Researcher: The target is a DUF4351 domain-containing protein from an unclassified Candidatus Kentron, possibly just one domain of it: MMSQFARDITKTARQEALREGVQQGMQRGRQEGEAGLLLRQLSRRFHPLPDEITQRIHTADPNTIETWADRILDAKSLDEVFWE

The starting binder is an antibody Fv: VH: QVQLPESGPRLVKPSETLSLTCSVSGESISSGLSVWTWIRQHPGKGLEWIGNIFSAGRAEYSPSLKTRLTISIDTSKNQFYLRLNSATAADTAVYYCARNALRFPGPSPIHFGMDVWGQGTTVTVSS VL: DIVMTQSPLSLPVTPGEPASISCRSSQSLLNSSGNNKLDWYLQKPGQSPQLLIYLVSNRFSGVPDRFSGSGSGTYFTLKISRVEAEDVGVYYCMQRLQRPPTFGQGTKVEIK

Here is the predicted structure of the unmutated complex.
Amino acid sequence: MMSQFARDITKTARQEALREGVQQGMQRGRQEGEAGLLLRQLSRRFHPLPDEITQRIHTADPNTIETWADRILDAKSLDEVFWE
Amino acid sequence: QVQLPESGPRLVKPSETLSLTCSVSGESISSGLSVWTWIRQHPGKGLEWIGNIFSAGRAEYSPSLKTRLTISIDTSKNQFYLRLNSATAADTAVYYCARNALRFPGPSPIHFGMDVWGQGTTVTVSS
Amino acid sequence: DIVMTQSPLSLPVTPGEPASISCRSSQSLLNSSGNNKLDWYLQKPGQSPQLLIYLVSNRFSGVPDRFSGSGSGTYFTLKISRVEAEDVGVYYCMQRLQRPPTFGQGTKVEIK
């Protein structure tokens, strides 16, 4: 029977799933860290922040978070940060 | 519920200044959750974006109008304003104010477009 | 400026039948985050414009599900699955990728 072959295929599939899980976790951690830094910067400049901002900013994609982080340097109000 | 009535003179003479007020009720214009916008519609034609203003008073203007245009805000009156100098017949239009709400309806983006509009005010530029 | 071109400009319809409006942009409306920055507005006779669809396909609050939007890049479509009498008016697409935001010329939908 091909029992060793089946175990080898299963091991390879498990290793790929683990690698994908680590990469997804690392990407999510970077996004959450960038959102957390942005929230701290927003709080320093524009507190108190509306609940919508604090609850939802983590759901924005990394390019959007980076765009907002760039704008916070020159924005004079909260709406200027998020305006597109 | 948010309302945005426009007001101001309906007849403006050529070369004079077109001045309009948008009075906002139901939301504070200083909240930072909305951007306040002027749109116009020429007779029998489509819509034209004029400009918008942020709560801190910075404005953005249509390039075609920028040299004649001032948009300003008074947060204590909950109003924002349109001032268009050197009016011509080409400025005859229905003028609308509108709200661009900054919300988080999903992952991104954070606004809906112009989700609330005023009723519009007709301004005629004629000698 | 991004030029928005609608077709048709006049659309007579029979109630209960489908309607379709197209909108083309002079350049792609796709931003760096993968969103096409295209909205649809309806202006009913004697009324101010109202937001109908935002970001290509998202129905604004209170908009019936017979309205749907689709498309990407430079070509976008608004569909009404079964036109009702209250749907008459002028439909506008608008891009907000670049300033100034610009509108299509409008499509007048009317009962024939």
């Amino acid at each position: 029977m091909m029992s060793q072959f089946a175990r080898d295929i299963t091991k390879t599939a498990r290793q790929e799933a683990l690698r994908e899980g680590v990469q997804q976790g690392m990407q999510r951690g970077r996004q959450e860290g960038e959102a957390g830094l942005l929230l701290r910067q927003l709080s320093r400049r524009f507190h108190p922040l509306p609940d919508e901002i604090t609850q939802r900013i983590h759901t924005a994609d990394p390019n959007t978070i980076e765009t907002w982080a760039d704008r916070i340097l020159d924005a004079k109000s909260l709406d200027e940060v998020f305006w597109e | 519920q948010v309302q945005l009535p426009e007001s101001g003179p309906r007849l403006v003479k050529p070369s004079e200044t077109l001045s309009l007020t948008c009075s906002v009720s139901g939301e504070s214009i200083s909240s930072g959750l909305s951007v306040w916008t002027w749109i116009r519609q020429h007779p029998g034609k489509g819509l034209e974006w004029i400009g918008n203003i942020f709560s801190a008073g910075r404005a953005e203007y249509s390039p075609s109008l920028k040299t004649r245009l001032t948009i300003s805000i008074d947060t204590s009156k909950n109003q924002f304003y349109l001032r268009l100098n050197s009016a011509t017949a080409a400025d005859t239009a229905v003028y609308y104010c509108a709200r661009n709400a900054l919300r988080f309806p999903g992952p991104s983006p954070i606004h809906f477009g112009m989700d609330v509009w005023g009723q519009g005010t007709t301004v005629t530029v004629s000698s | 400026d991004i030029v928005m071109t609608q077709s048709p400009l006049s659309l007579p319809v029979t109630p209960g039948e489908p309607a379709s409006i197209s909108c083309r942009s002079s350049q792609s409306l796709l931003n760096s985050s993968g969103n096409n920055k295209l909205d649809w507005y309806l202006q009913k006779p004697g009324q101010s414009p109202q937001l109908l669809i935002y970001l290509v396909s998202n129905r604004f609050s209170g908009v019936p599900d017979r309205f749907s939007g689709s498309g990407s890049g430079t070509y976008f479509t608004l569909k009404i699955s079964r036109v009702e009498a209250e749907d008459v008016g002028v439909y506008y697409c608008m891009q907000r990728l670049q300033r100034p935001p610009t509108f299509g010329q409008g499509t007048k939908v009317e009962i024939k």

Where do they meet?

Modeller: Every structure and binding outcome here is a prediction, with no affinity measurement behind it. H: and L: mark the antibody's heavy and light chains, each numbered sequentially, and unprefixed residues are the target's.

At the start, CDR-H2 covers helical D79 and E80, while H:V35, H:N52, H:F54, H:N100 and L:R99 surround W83 in the terminal loop. CDR-H3 rests on helical E52, I53, R56, W68 and F82. CDR-L1 reaches D61, N63, T64 and E84.

Researcher: What does H:L33Y + H:L102Y do?

Modeller: The modelled interaction gets weaker. H:L33 in CDR-H1 lies against P50, and H:L102 in CDR-H3 grazes F82. Tyrosines may be too bulky here, but this design has no reliable pose to show it.

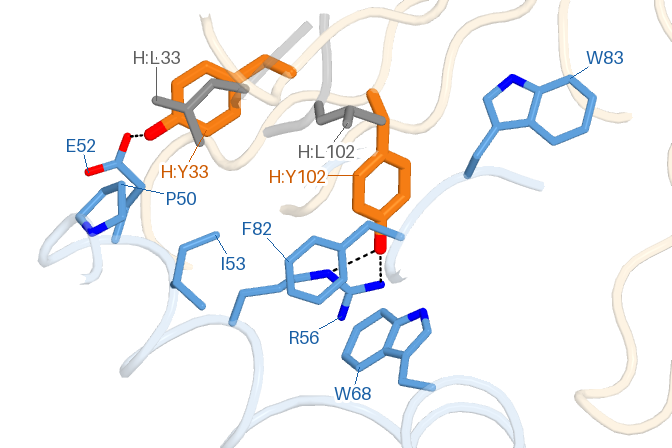
H:L33Y + H:L102Y near P50, F82 and W83, with old side chains gray, new ones orange and target residues blue. Here and below, any dashes link polar atoms that lie close in one sampled model; the text counts only contacts that most of the models share.

Researcher: And H:F54Y + H:R58Y, in CDR-H2?

Modeller: That pair is predicted to be very damaging. H:F54 sits against D79, E80 and W83, and H:R58 forms a salt bridge with E80. Tyrosine adds a hydroxyl to the first and removes the charge from the second. Either could matter, as neither new ring is placed with confidence.

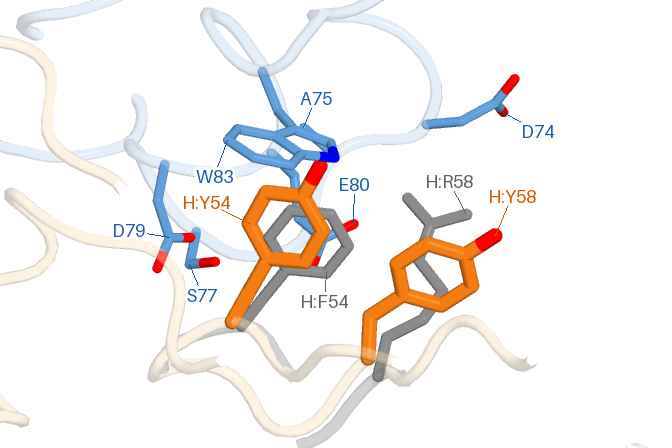
H:F54Y + H:R58Y overlaid on the earlier pose, beside D79, E80 and W83.

Researcher: How does H:F54R + H:E60I fare?

Modeller: The modelled interaction becomes much weaker. A positive charge replaces the ring beside W83, and isoleucine cannot supply the hydrogen bond that H:E60 makes to that tryptophan. The new geometry is uncertain, but W83 plausibly loses both nonpolar and polar support.

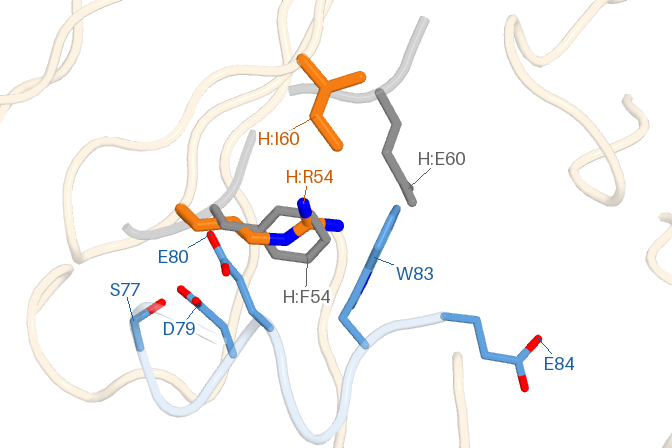
H:F54R + H:E60I with D79, E80, W83 and E84.

Researcher: What about H:F54M + H:A56P?

Modeller: It is predicted to do severe damage. Methionine is hydrophobic but offers W83 no flat aromatic face. H:A56 touches K76, and proline could distort this turn, where H:S55 hydrogen-bonds to D79. Without a dependable pose, both explanations are inferences.

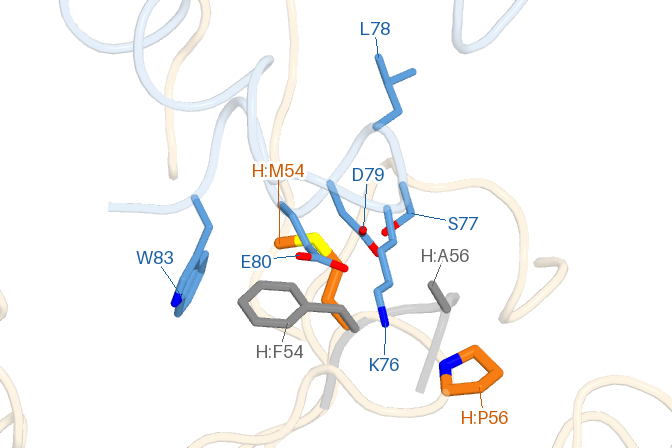
H:F54M + H:A56P superimposed on the earlier pose, with K76, D79, E80 and W83.

Researcher: What happens with H:L33A + H:A56Y?

Modeller: The modelled interaction weakens sharply. Alanine has less reach toward P50, while tyrosine puts a large ring where a methyl group meets K76. A gap at one site or crowding at the other is plausible, though the new contacts are unresolved.

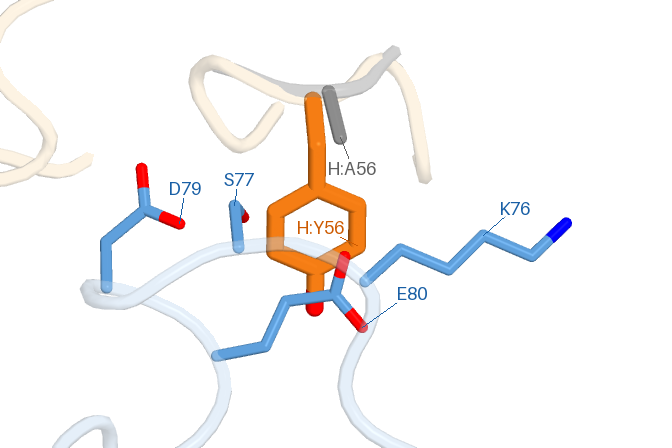
H:A56Y laid onto the earlier pose, near K76, S77, D79 and E80.

Researcher: And H:L102N + H:S108A, in CDR-H3?

Modeller: This design is predicted to be damaging. The original residues only brush F82 and D61, respectively, and their replacements cannot be located reliably, so the contacts do not explain the loss.

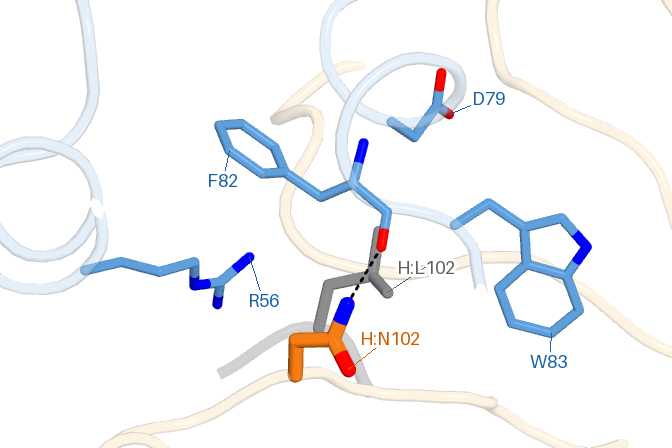
H:L102N with R56, D79, F82 and W83.

Researcher: How about H:V35M + H:F54N?

Modeller: A weaker modelled interaction results. Both original residues flank W83. Methionine is longer and more flexible than valine, and asparagine is small and polar, so the tryptophan's hydrophobic surroundings may suffer. No trustworthy pose is available to confirm that.

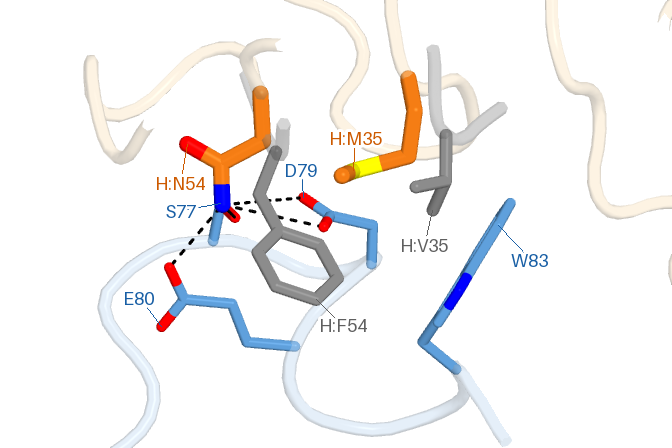
H:V35M + H:F54N beside D79, E80 and W83.

Researcher: What comes of H:E60D + H:L102R?

Modeller: It is predicted to be highly damaging, so the starting antibody remains the current lead. Aspartate keeps the charge but may be too short to hydrogen-bond to W83, and arginine brings a charge near hydrophobic F82. Where either ends up is unclear.

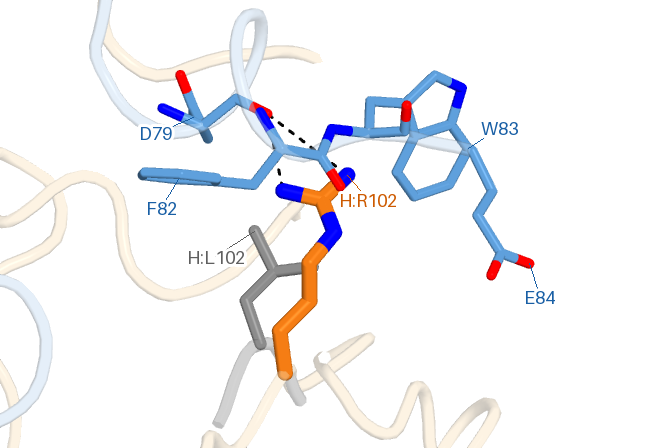
H:L102R with D79, F82, W83 and E84.

Researcher: What about H:P107T + L:K37R?

Modeller: The modelled interaction gets stronger, and this design becomes the current lead. H:P107 skims T59 and A60, whereas threonine holds no steady contact. In CDR-L1, the lysine's salt bridge with E84 gives way to arginine packing against it.

The gains appear elsewhere: the backbones of H:P105 and H:S108 hydrogen-bond to R56, and H:V35 reaches D79. Removing proline may let CDR-H3 settle around R56, but neither substitution can be credited alone.

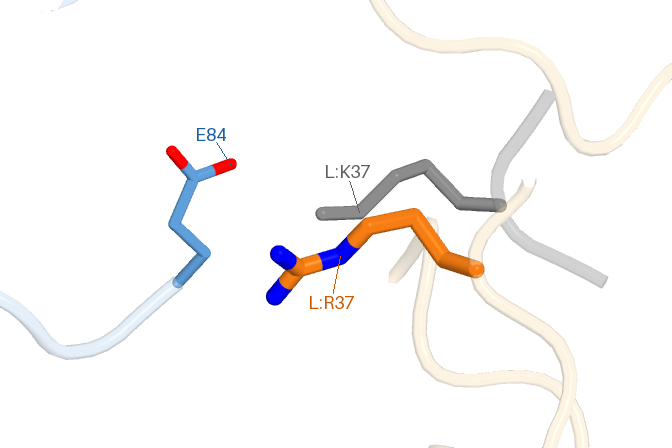
L:K37R beside E84.

Researcher: On that background, what does H:V35I + H:I110F do?

Modeller: It is predicted to be damaging. H:I35 keeps the valine's contacts with D79 and W83. However, H:I110 nestles against R56 and F82, while phenylalanine only grazes R56 and T64. The backbone bonds from H:P105 and H:G106 to R56 disappear, as does H:F112's contact with D79, suggesting a displaced CDR-H3.

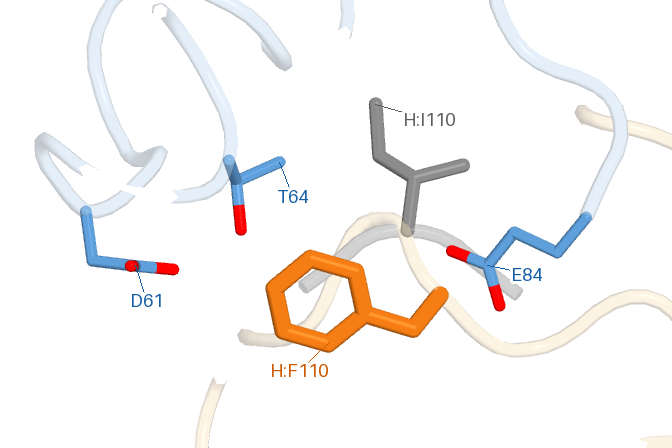
H:I110F with D61, T64 and E84, the old binder overlaid on the new pose.

Researcher: And H:N100A + H:P109G?

Modeller: The modelled interaction gets weaker. Alanine still touches W83, and glycine, like proline, hardly meets R56. Yet H:F104, H:P105 and H:G106 lose their backbone hydrogen bonds to R56. The pair may loosen the loop shape that presents those backbone groups.

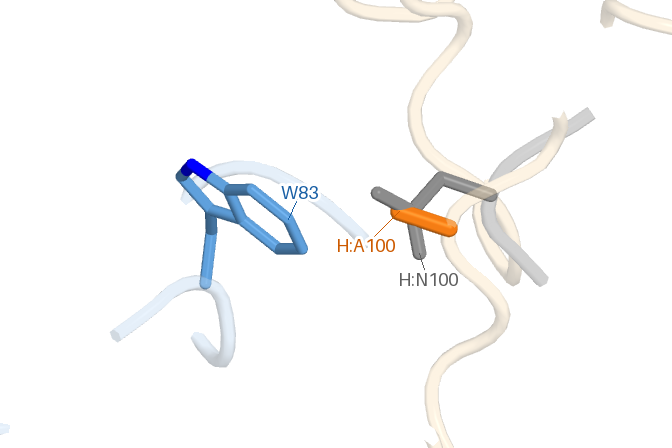
H:N100A next to W83.

Researcher: How does H:I110V + L:R99Y compare?

Modeller: Heavy damage is predicted. Valine shortens the side chain lying against R56 and F82. L:R99 in CDR-L3 has only marginal contact with W83 and E84 in the current lead, but its charge may complement this acidic end of the target. The new pose is too uncertain to distinguish these possibilities.

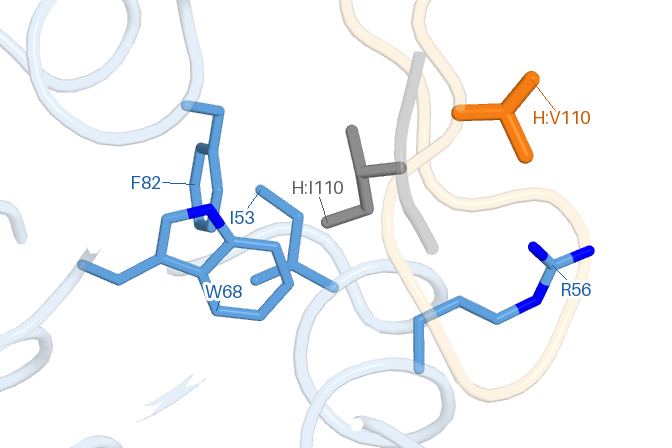
H:I110V placed on the earlier pose, among I53, R56, W68 and F82.

Researcher: What happens with H:P109S + L:P101F?

Modeller: The pair is predicted to be advantageous and is carried into the current lead. H:S109 makes a backbone hydrogen bond to R56, which the proline scarcely touches. L:F101 lies against W83, where that proline has no lasting contact.

H:T107 also gains a backbone bond to T59, and H:S108 settles against T59. In exchange, H:P105 and H:S108 give up their backbone bonds to R56, and L:R96 loses its bond to the E84 backbone. A better loop fit, more aromatic cover for W83, or both could explain the gain.

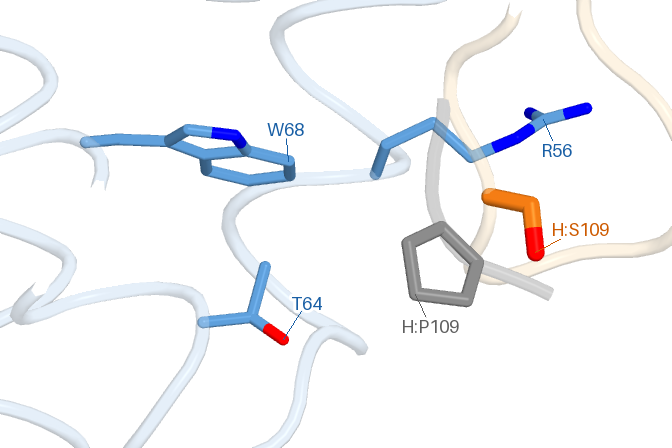
H:P109S with R56, T64 and W68.

Researcher: What about H:S34Y + H:F112M?

Modeller: The modelled interaction gets far weaker. Serine and tyrosine alike only brush D79. H:F112, though, spans D79, F82 and W83, and methionine keeps no stable contact.

H:L102 now meets D79 and W83, and H:R103 forms a salt bridge with E52, but H:V35 leaves D79, and H:F104 and H:G106 lose their backbone bonds to R56. The rearrangement apparently fails to compensate for what is lost.

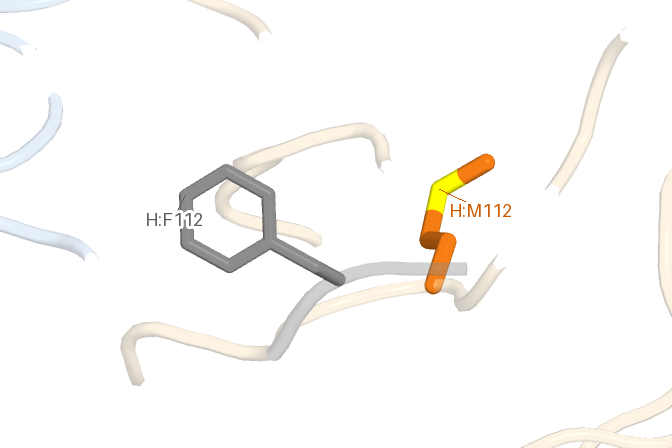
H:F112M with the old binder laid onto the new pose and no target residue near enough to draw.

Researcher: And H:N100R + H:F112I?

Modeller: These substitutions are predicted to be severely damaging. Both original residues touch W83. A long, charged arginine may crowd it, while isoleucine may not bridge D79, F82 and W83 as the ring does. That remains conjecture, since no convincing pose emerges.

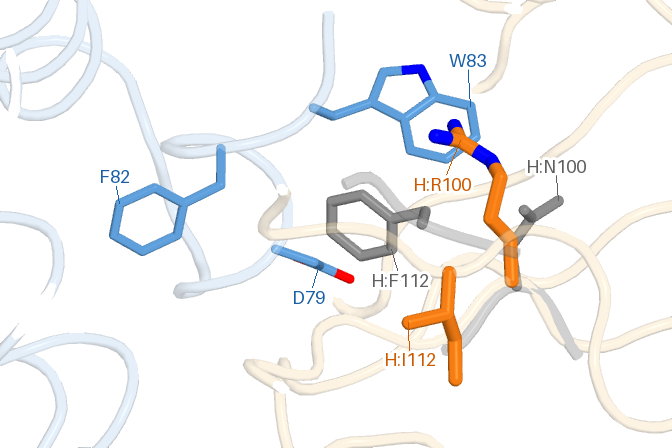
H:N100R + H:F112I overlaid on the earlier pose, with D79, F82 and W83.

Researcher: How does H:I110F + L:R99G fare?

Modeller: The modelled interaction is much weaker. Phenylalanine retains the isoleucine's contacts with I53, R56, W68 and F82 and adds I57, while H:L102 gains packing against F82. Glycine, however, loses L:R99's hydrogen bond to the E84 backbone and makes no steady contact. That loss, a looser CDR-L3 or strain from the larger ring may outweigh the extra packing.

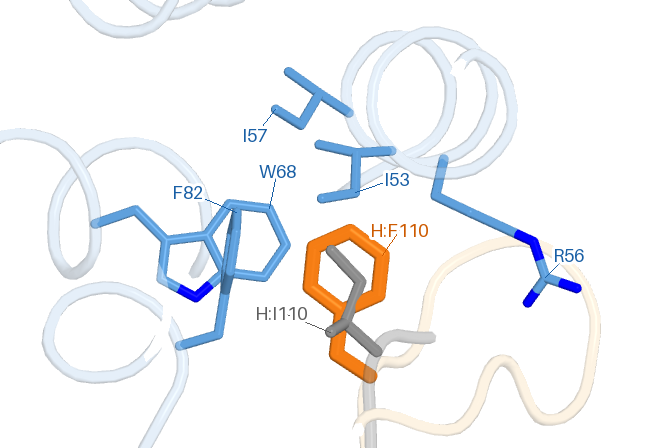
H:I110F among I53, R56, I57, W68 and F82.

Researcher: Which design is best overall?

Modeller: The one carrying H:P107T + H:P109S + L:K37R + L:P101F. Its modelled interaction is much stronger than the starting antibody's, with moderate confidence in the predicted interface.

Its sequence is: VH: QVQLPESGPRLVKPSETLSLTCSVSGESISSGLSVWTWIRQHPGKGLEWIGNIFSAGRAEYSPSLKTRLTISIDTSKNQFYLRLNSATAADTAVYYCARNALRFPGTSSIHFGMDVWGQGTTVTVSS VL: DIVMTQSPLSLPVTPGEPASISCRSSQSLLNSSGNNRLDWYLQKPGQSPQLLIYLVSNRFSGVPDRFSGSGSGTYFTLKISRVEAEDVGVYYCMQRLQRPFTFGQGTKVEIK

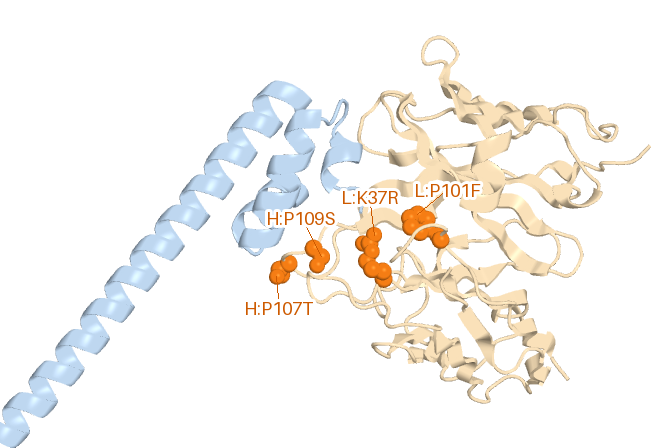
The whole final complex, with the target pale blue, the binder pale orange and side chains that differ from the start as orange spheres.

Researcher: What does this target want from a binder?

Modeller: The predictions favor enclosing W83 with aromatic rings at H:F54, H:F112 and L:F101, compact neighbours at H:V35, H:N52 and H:N100, and a hydrogen bond from H:E60. The nearby acidic residues suit polar or positive partners: H:S55 for D79, H:R58 for E80, and L:R37 and L:R99 for E84.

They also favor a CDR-H3 that offers its backbone to Q55, R56 and T59, with small polar residues at H:T107 and H:S109 in place of prolines. Hydrophobic support comes from aromatic H:F104 on I53 and branched H:I110 against I53, W68 and F82.

Designs are predicted to fare worse when they replace H:F54 or H:F112, resize H:I110, enlarge H:V35 or H:A56, exchange H:L33, H:E60, H:N100 or H:L102, or remove the charge at H:R58 or L:R99. All the substitutions come in pairs, so each single-position preference remains an inference.